# Substitutions in a minibinder against a Rickettsiales protein

The target was a gamma-butyrobetaine hydroxylase-like N-terminal domain-containing protein from a Rickettsiales bacterium, and the starting design was an 84-residue minibinder.

Target sequence: MKTPIPKRIKLVKDKDKVLFEYDNGNYLVLSSTYLRFKSPSAENKFNKNKDESFFSKVKLVKIEKVGNYAIKLVFDDNHSTGIYSWAYITQIGQEYQKTLNP

Starting design: QEIDIDYDTVLVIVYKSKDRLEFKSVDKKTGKEGGLIIDYKKRRVVIEDDGKIYIFENASKEQAELELESIKPFLTKKSLALLQ

In silico complex, binder last:
Amino acid sequence: MKTPIPKRIKLVKDKDKVLFEYDNGNYLVLSSTYLRFKSPSAENKFNKNKDESFFSKVKLVKIEKVGNYAIKLVFDDNHSTGIYSWAYITQIGQEYQKTLNP
Amino acid sequence: QEIDIDYDTVLVIVYKSKDRLEFKSVDKKTGKEGGLIIDYKKRRVVIEDDGKIYIFENASKEQAELELESIKPFLTKKSLALLQ
Repeated sequence: MKTPIPKRIKLVKDKDKVLFEYDNGNYLVLSSTYLRFKSPSAENKFNKNKDESFFSKVKLVKIEKVGNYAIKLVFDDNHSTGIYSWAYITQIGQEYQKTLNP
Repeated sequence: QEIDIDYDTVLVIVYKSKDRLEFKSVDKKTGKEGGLIIDYKKRRVVIEDDGKIYIFENASKEQAELELESIKPFLTKKSLALLQ
């Protein structure tokens, strides 16, 4: 299965969501809260009993490109160890869509 | 803030064992080199890009496989065949 690679990634002005734009005209919008909740860092896995609402006020500070393979997200709660591969972004984006349309 | 993804990067596998995969990257426009290591035994993924090093500590097997899937589009056909 071919993992889509975003062509452009935007941190919106309000710093509360990230827009992933893909070549086929599709896009994915993920909130800072959801991204923080799903952070793949070892630190976040230690706290996996928390729910998404625990991070409801967390916003992004910046996005760092990691080669052409991933991004690192820096959050205003000082969490900056999460590195999100394109396949992981697709996975958690699909998980989010399932919560909207079970 | 906006980030564009540059598809001119090429990855070549330079080491493969049951425990670890190592790749060399080259930006075709600039010639700049980097690297990527997926270490299943140490549970670690290391990416070197533009002089910076990013380390995924305690990476699960699933996380390592997601990283591998994300880099496959940049692999040469020869390197991709060597993974399978």

The binder's first strand paired with the target strand around Lys7 and Ile9. Its sheet covered the target's Val66 to Tyr69, and its helix lay against the target's Ser85 to Tyr88. Every structure and binding outcome here came from computation rather than experiment. Each variant was built on the current lead, the best design so far, and compared with it.

## I3V+D49M

The binder's Ile3 paired backbones with target Ile9 and packed against target Ile63 and Lys65. Its Asp49 hydrogen-bonded to the backbone of target Gly67. Given I3V+D49M, the model expected greatly diminished binding. No reliable pose emerged. Methionine cannot replace aspartate's hydrogen bond, which may have mattered.

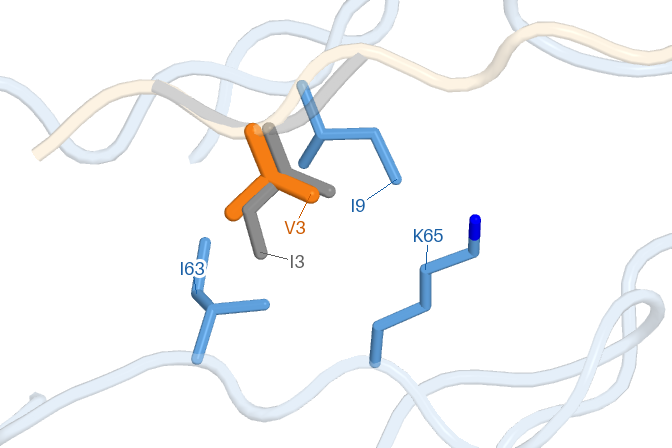
I3V beside target Ile9, Ile63 and Lys65, with the old side chain gray, the new one orange and target residues blue. These views use one predicted model apiece and draw its polar contacts as dashes; only those that persist from model to model count as bonds in the text.

## Q1S+F56Q

The binder's Gln1 hydrogen-bonded to the backbones of target Leu11 and Ile63, while Phe56 rested on target Ile83. Our model estimated that Q1S+F56Q boosted binding, and this became the current lead. Ser1 kept only the Leu11 pairing, and Gln56 merely grazed the target. The binder's Ile3, Ile5 and Tyr54 gained packing on target Glu64, Lys7 and Lys72, respectively, so it may have settled more favorably.

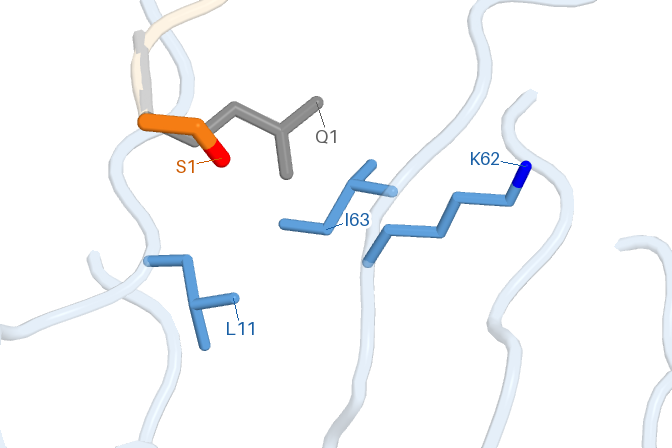
Q1S with target Leu11, Lys62 and Ile63.

## I3V+Y54F

The binder's Ile3 now touched target Ile63, Glu64 and Lys65, and Tyr54 lay on target Val66 and Lys72. Carrying I3V+Y54F, the binder was about unchanged in predicted binding, and the lead stood. Val3 kept the strand pairing but lost target Glu64, which Phe54 picked up. The tyrosine hydroxyl appeared dispensable.

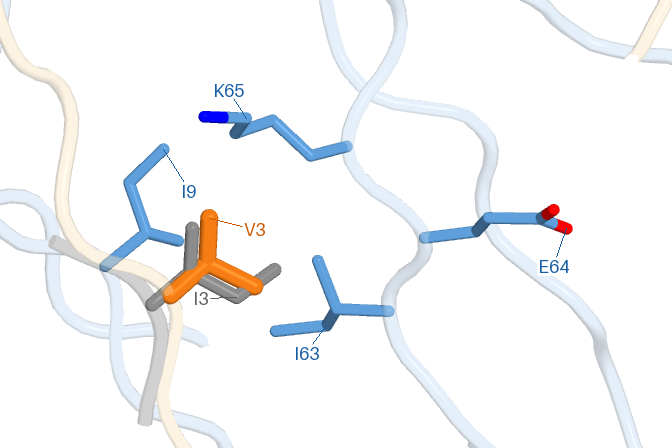
I3V with target Ile9, Ile63, Glu64 and Lys65.

## I3V+Y7M

This variant shortened Ile3 again and replaced the binder's loop residue Tyr7, which only brushed target Ile5 and Asp23. The model's output was severely impaired binding. Met7 packed on target Ile5, but the binder's Ile5, Thr9 and Leu11 lost contact with target Lys65, Asn68 and Tyr69, respectively. The altered loop may have displaced its neighbors.

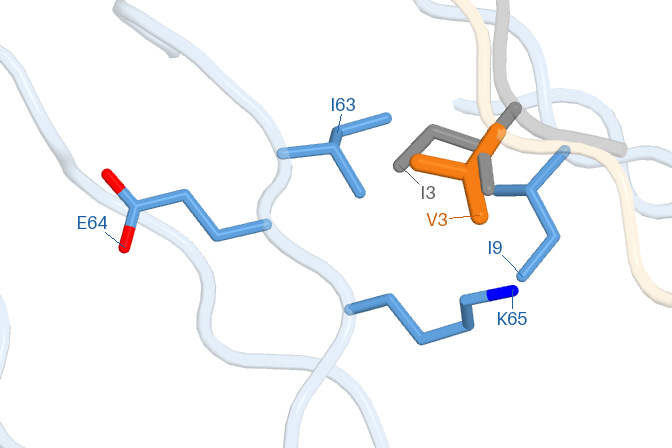
I3V against target Ile9, Ile63, Glu64 and Lys65.

## D49V+P73N

The binder's Asp49 bonded to the backbone of target Gly67, and Pro73, in the helix, packed on target Ile5. D49V+P73N made for a worse predicted binder. Val49 touched target Val66 and Gly67 without the hydrogen bond, and Asn73 lost proline's packing. Either loss could explain the decline.

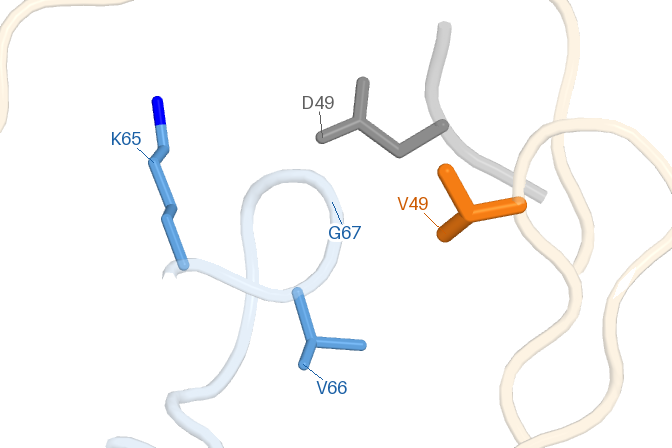
D49V with target Lys65, Val66 and Gly67.

## S1R+Y7W

The binder's Ser1 paired with target Leu11, while Tyr7 sat at the fringe of the interface. Given S1R+Y7W, the model expected much weaker binding. It could not place the binder with confidence. Arginine may have been repelled by the lysine-rich target strand, or tryptophan may have crowded the loop.

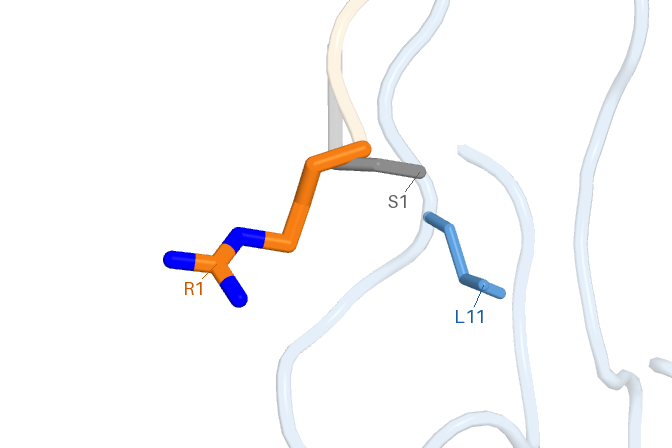
S1R with target Leu11.

## I5Y+N58Y

The binder's Ile5 nestled among target Pro6, Lys7, Lys65 and Trp86. Its Asn58 touched target Ala42 and bonded through its backbone to target Lys45. Our model estimated that I5Y+N58Y sharply diminished binding. Tyr5 kept its strand pairing and reached target Ile9 and Asn68, but Tyr58 made no lasting contact. Packing on target Glu64 and Lys72 also disappeared, perhaps because the ring at position 5 shifted the binder.

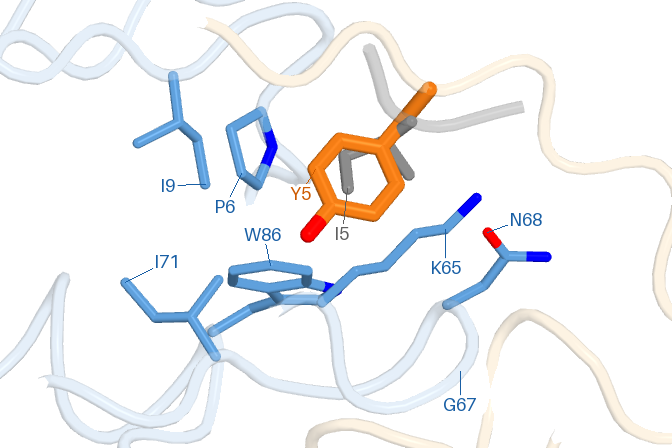
I5Y among target Pro6, Ile9, Lys65, Gly67, Asn68, Ile71 and Trp86.

## I3R+Y54F

The binder's Ile3 lay across target Ile63 to Lys65, and Tyr54 covered target Val66. Carrying I3R+Y54F, the binder was greatly impaired in predicted binding and had no dependable pose. Phe54 had been tolerated alongside Val3, which pointed to arginine. Its charge probably suited neither target Ile63 nor the positive Lys65.

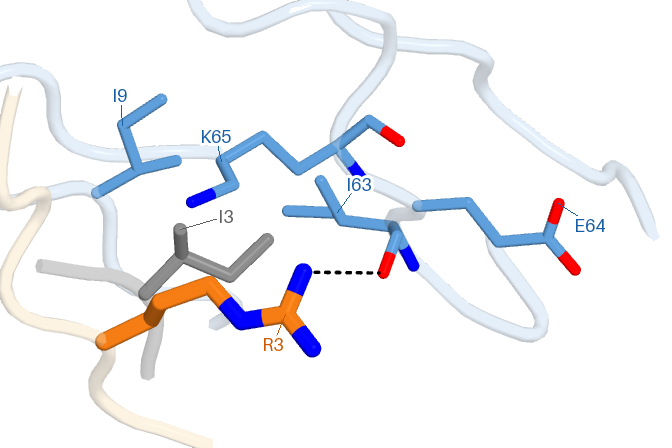
I3R with target Ile9, Ile63, Glu64 and Lys65.

## D6L+E57N

The binder's Asp6 and Glu57 only skimmed target Asn68 and Ala42, respectively. The model's output for D6L+E57N was essentially unaltered binding, so neither was kept. Leu6 bonded to target Asn68 through its backbone, and Asn57 stayed peripheral. Neither negative charge seemed necessary.

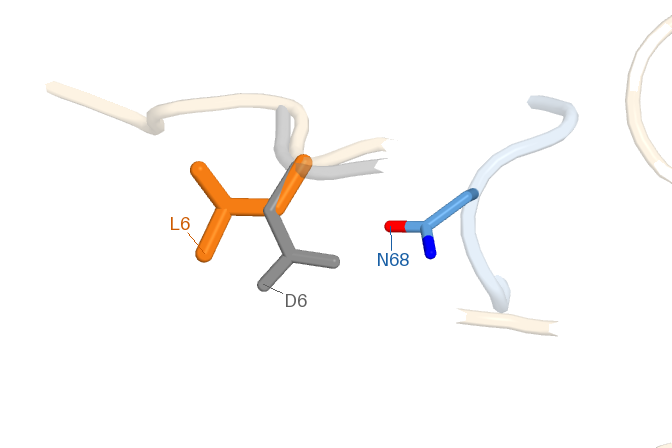
D6L with target Asn68.

## I5H+Y7I

The binder's Ile5 packed between target Pro6, Lys65 and Trp86, with Tyr7 lightly touching target Ile5. I5H+Y7I made for a far worse predicted binder. No convincing complex formed in the model. Polar histidine plausibly fitted this largely nonpolar site poorly, although the loop substitution could also have contributed.

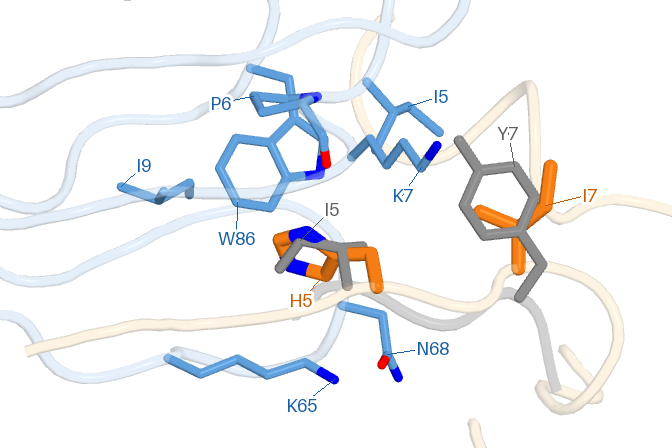
I5H+Y7I with target Ile5, Pro6, Lys7, Ile9, Lys65, Asn68 and Trp86.

## I3P+L66Q

The binder's Ile3 paired with target Ile9, and Leu66, in the helix, packed on target Ala87 and Tyr88. Given I3P+L66Q, the model expected far poorer binding. The pose was uncertain. Proline lacks the amide hydrogen used in strand pairing, and glutamine is polar, so both patches may have suffered.

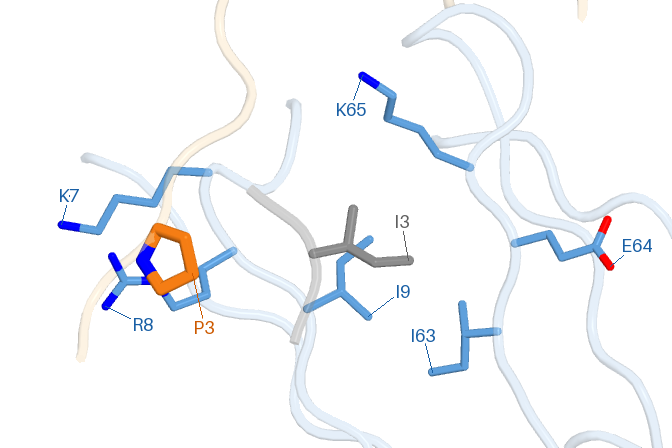
I3P, laid onto the earlier design's pose, with target Lys7 to Ile9 and Ile63 to Lys65.

## I3D+S25F

The binder's Ile3 covered target Ile63 to Lys65, while Ser25, in the sheet, scarcely reached target Tyr69. Our model estimated that I3D+S25F greatly diminished binding. Asp3 kept the backbone pairing but none of the packing, and Phe25 met target Gly67. The binder's Leu11 and Ser70 lost packing on target Tyr69 and Trp86, respectively. Strand pairing without nonpolar cover was apparently insufficient, though the added ring may also have interfered.

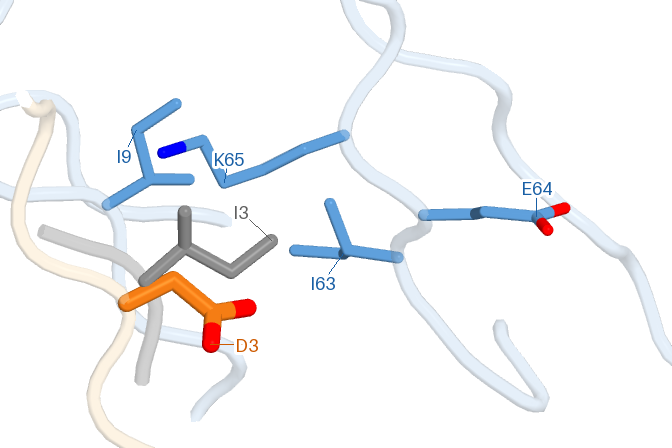
I3D with target Ile9, Ile63, Glu64 and Lys65.

## I3V+E67M

The binder's Ile3 packed along target Ile63 to Lys65, and Glu67, in the helix, made glancing contact with target Tyr69 and Ser85. Carrying I3V+E67M, the binder was greatly improved in predicted binding and became the current lead. Val3 still covered target Ile63 and Lys65, and Met67 packed on target Ser85. The binder's Gln63 traded hydrogen bonds for packing on target Tyr88. Replacing a partly buried charge with a flexible nonpolar chain is a plausible explanation, but neither substitution was tested alone.

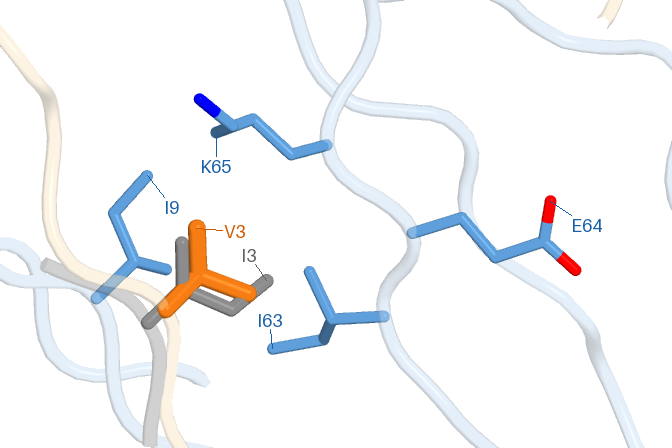
I3V beside target Ile9, Ile63, Glu64 and Lys65.

## I5V+D6E

In this lead, the binder's Ile5 touched target Pro6, Lys65, Asn68 and Trp86, and the Asp6 backbone bonded to target Asn68. The model's output for I5V+D6E was little change in binding, and the lead remained. Val5 retained its strand pairing and its packing on target Pro6 and Trp86, which apparently sufficed. Glu6 preserved the backbone bond.

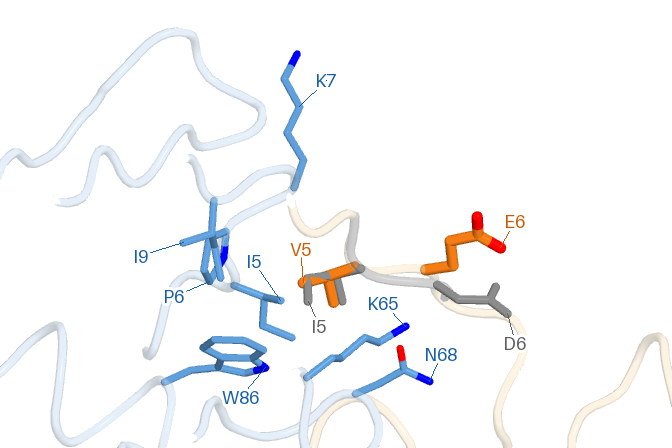
I5V+D6E with target Ile5, Pro6, Lys7, Ile9, Lys65, Asn68 and Trp86.

## Y7P+E62A

The binder's Tyr7 packed on target Ile5, and Glu62 hydrogen-bonded to target Gln91. Y7P+E62A made for a roughly unchanged predicted binder and was not adopted. Pro7 moved onto target Asn68, while Ala62 lost contact. Position 7 thus did not seem to require a ring like tyrosine's, and proline may have held the loop in a workable shape.

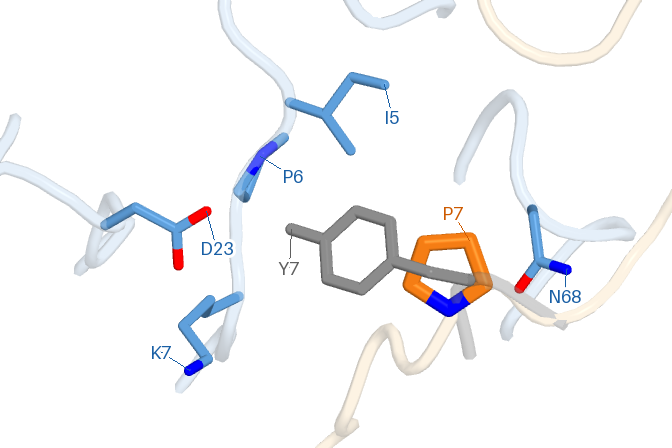
Y7P with target Ile5, Pro6, Lys7, Asp23 and Asn68.

## D4N+V12N

The binder's Asp4 formed a salt bridge with target Arg8, whereas Val12 had no persistent target contact. Given D4N+V12N, the model expected about the same binding, leaving the lead in place. Asn4 hydrogen-bonded to target Arg8, and Asn12 stayed out of the interface. A neutral polar partner appeared adequate for that arginine.

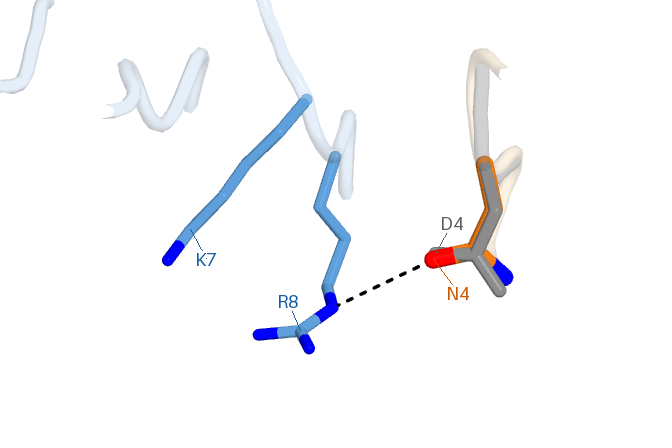
D4N with target Lys7 and Arg8.

## L66K+E69P

In the binder's helix, Leu66 packed on target Ala87 and Tyr88, and Glu69 touched target Met1. Our model estimated that L66K+E69P strongly diminished binding. Lys66 kept those contacts and bonded to target Gln91, while Pro69 met target Ala87. However, the binder's Met67 left target Ser85, and its Leu36 left target Tyr69. Proline may have distorted the helix, and lysine brought charge to a nonpolar patch.

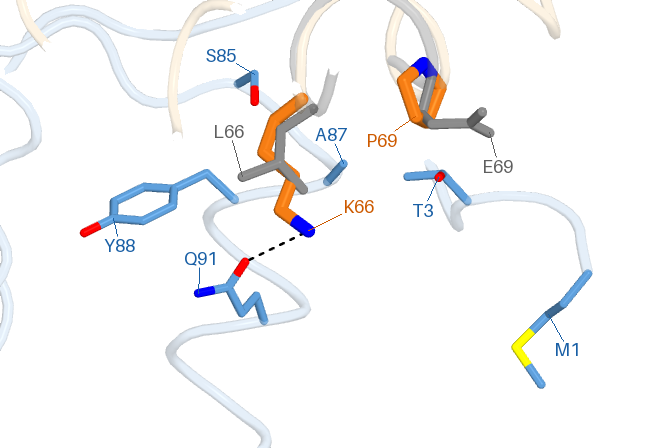
L66K+E69P with target Met1, Thr3, Ser85, Ala87, Tyr88 and Gln91.

## L11K+N58V

The binder's Leu11 packed on target Tyr69, and Asn58 on target Ala42. Carrying L11K+N58V, the binder was severely impaired in predicted binding. Lys11 still touched target Tyr69 and bonded to target Asn68, but the binder's Phe74 lost its hold on that tyrosine. Val58 only brushed target Pro40. The new charge may have disturbed the nonpolar cluster, though the loss at position 58 could also have counted.

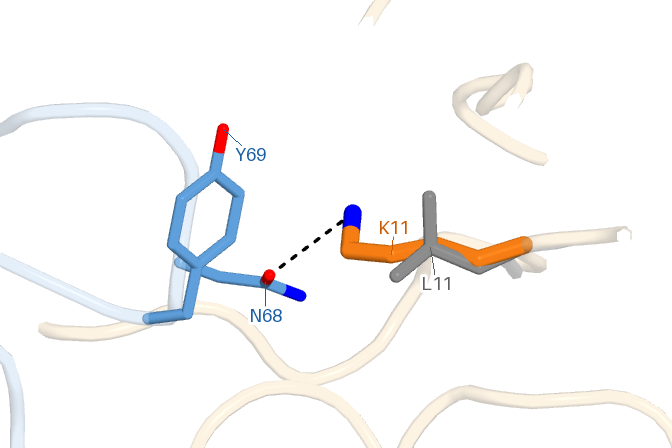
L11K with target Asn68 and Tyr69.

## The final design

The best design carried Q1S+I3V+F56Q+E67M. Its predicted binding was far better than that of the start, with a confidently modelled interface.

Final sequence: SEVDIDYDTVLVIVYKSKDRLEFKSVDKKTGKEGGLIIDYKKRRVVIEDDGKIYIQENASKEQAELMLESIKPFLTKKSLALLQ

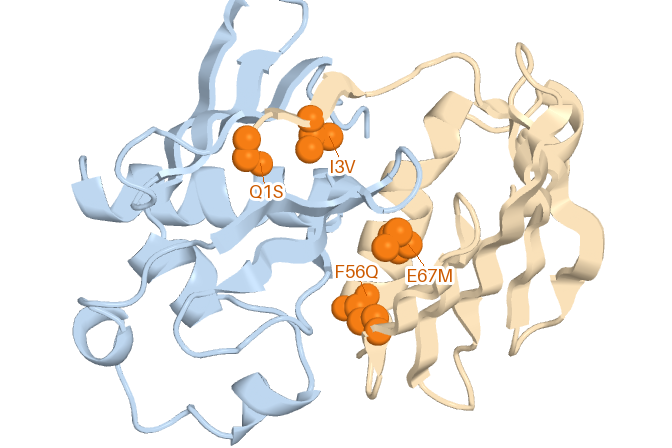
The final complex, with the target pale blue, the binder pale orange and side chains that differ from the start as orange spheres.

## What this target wants

Because substitutions came in pairs, preferences at single positions remain inferences. The predictions favored an intact binder strand paired with target Lys7, Ile9 and Leu11. Binder positions 3 and 5 suited valine or isoleucine, with position 3 covering target Ile63 and Lys65 and position 5 meeting target Pro6 and Trp86. Aspartate or asparagine at binder position 4 served target Arg8.

The favored designs surrounded target Tyr69 with the binder's nonpolar Leu11, Leu36, Ile47, Ile71 and Phe74. They kept Asp49 bonded to the backbone of target Gly67 and an aromatic ring at position 54 over target Val66. In the best design's helix, Leu66 covered target Ala87 and Tyr88, Met67 lay on target Ser85, and Ser70 bonded to the backbone of target Trp86 and Ala87.

The predictions disfavored variants with charge or proline at binder position 3, tyrosine or histidine at 5, lysine at 11, polar residues at 66, or proline at 69. Variants replacing Asp49 or Asn58 also fared worse, as did those with methionine, tryptophan or isoleucine at 7, while the substitutions tried at 6, 12, 57 and 62 were tolerated.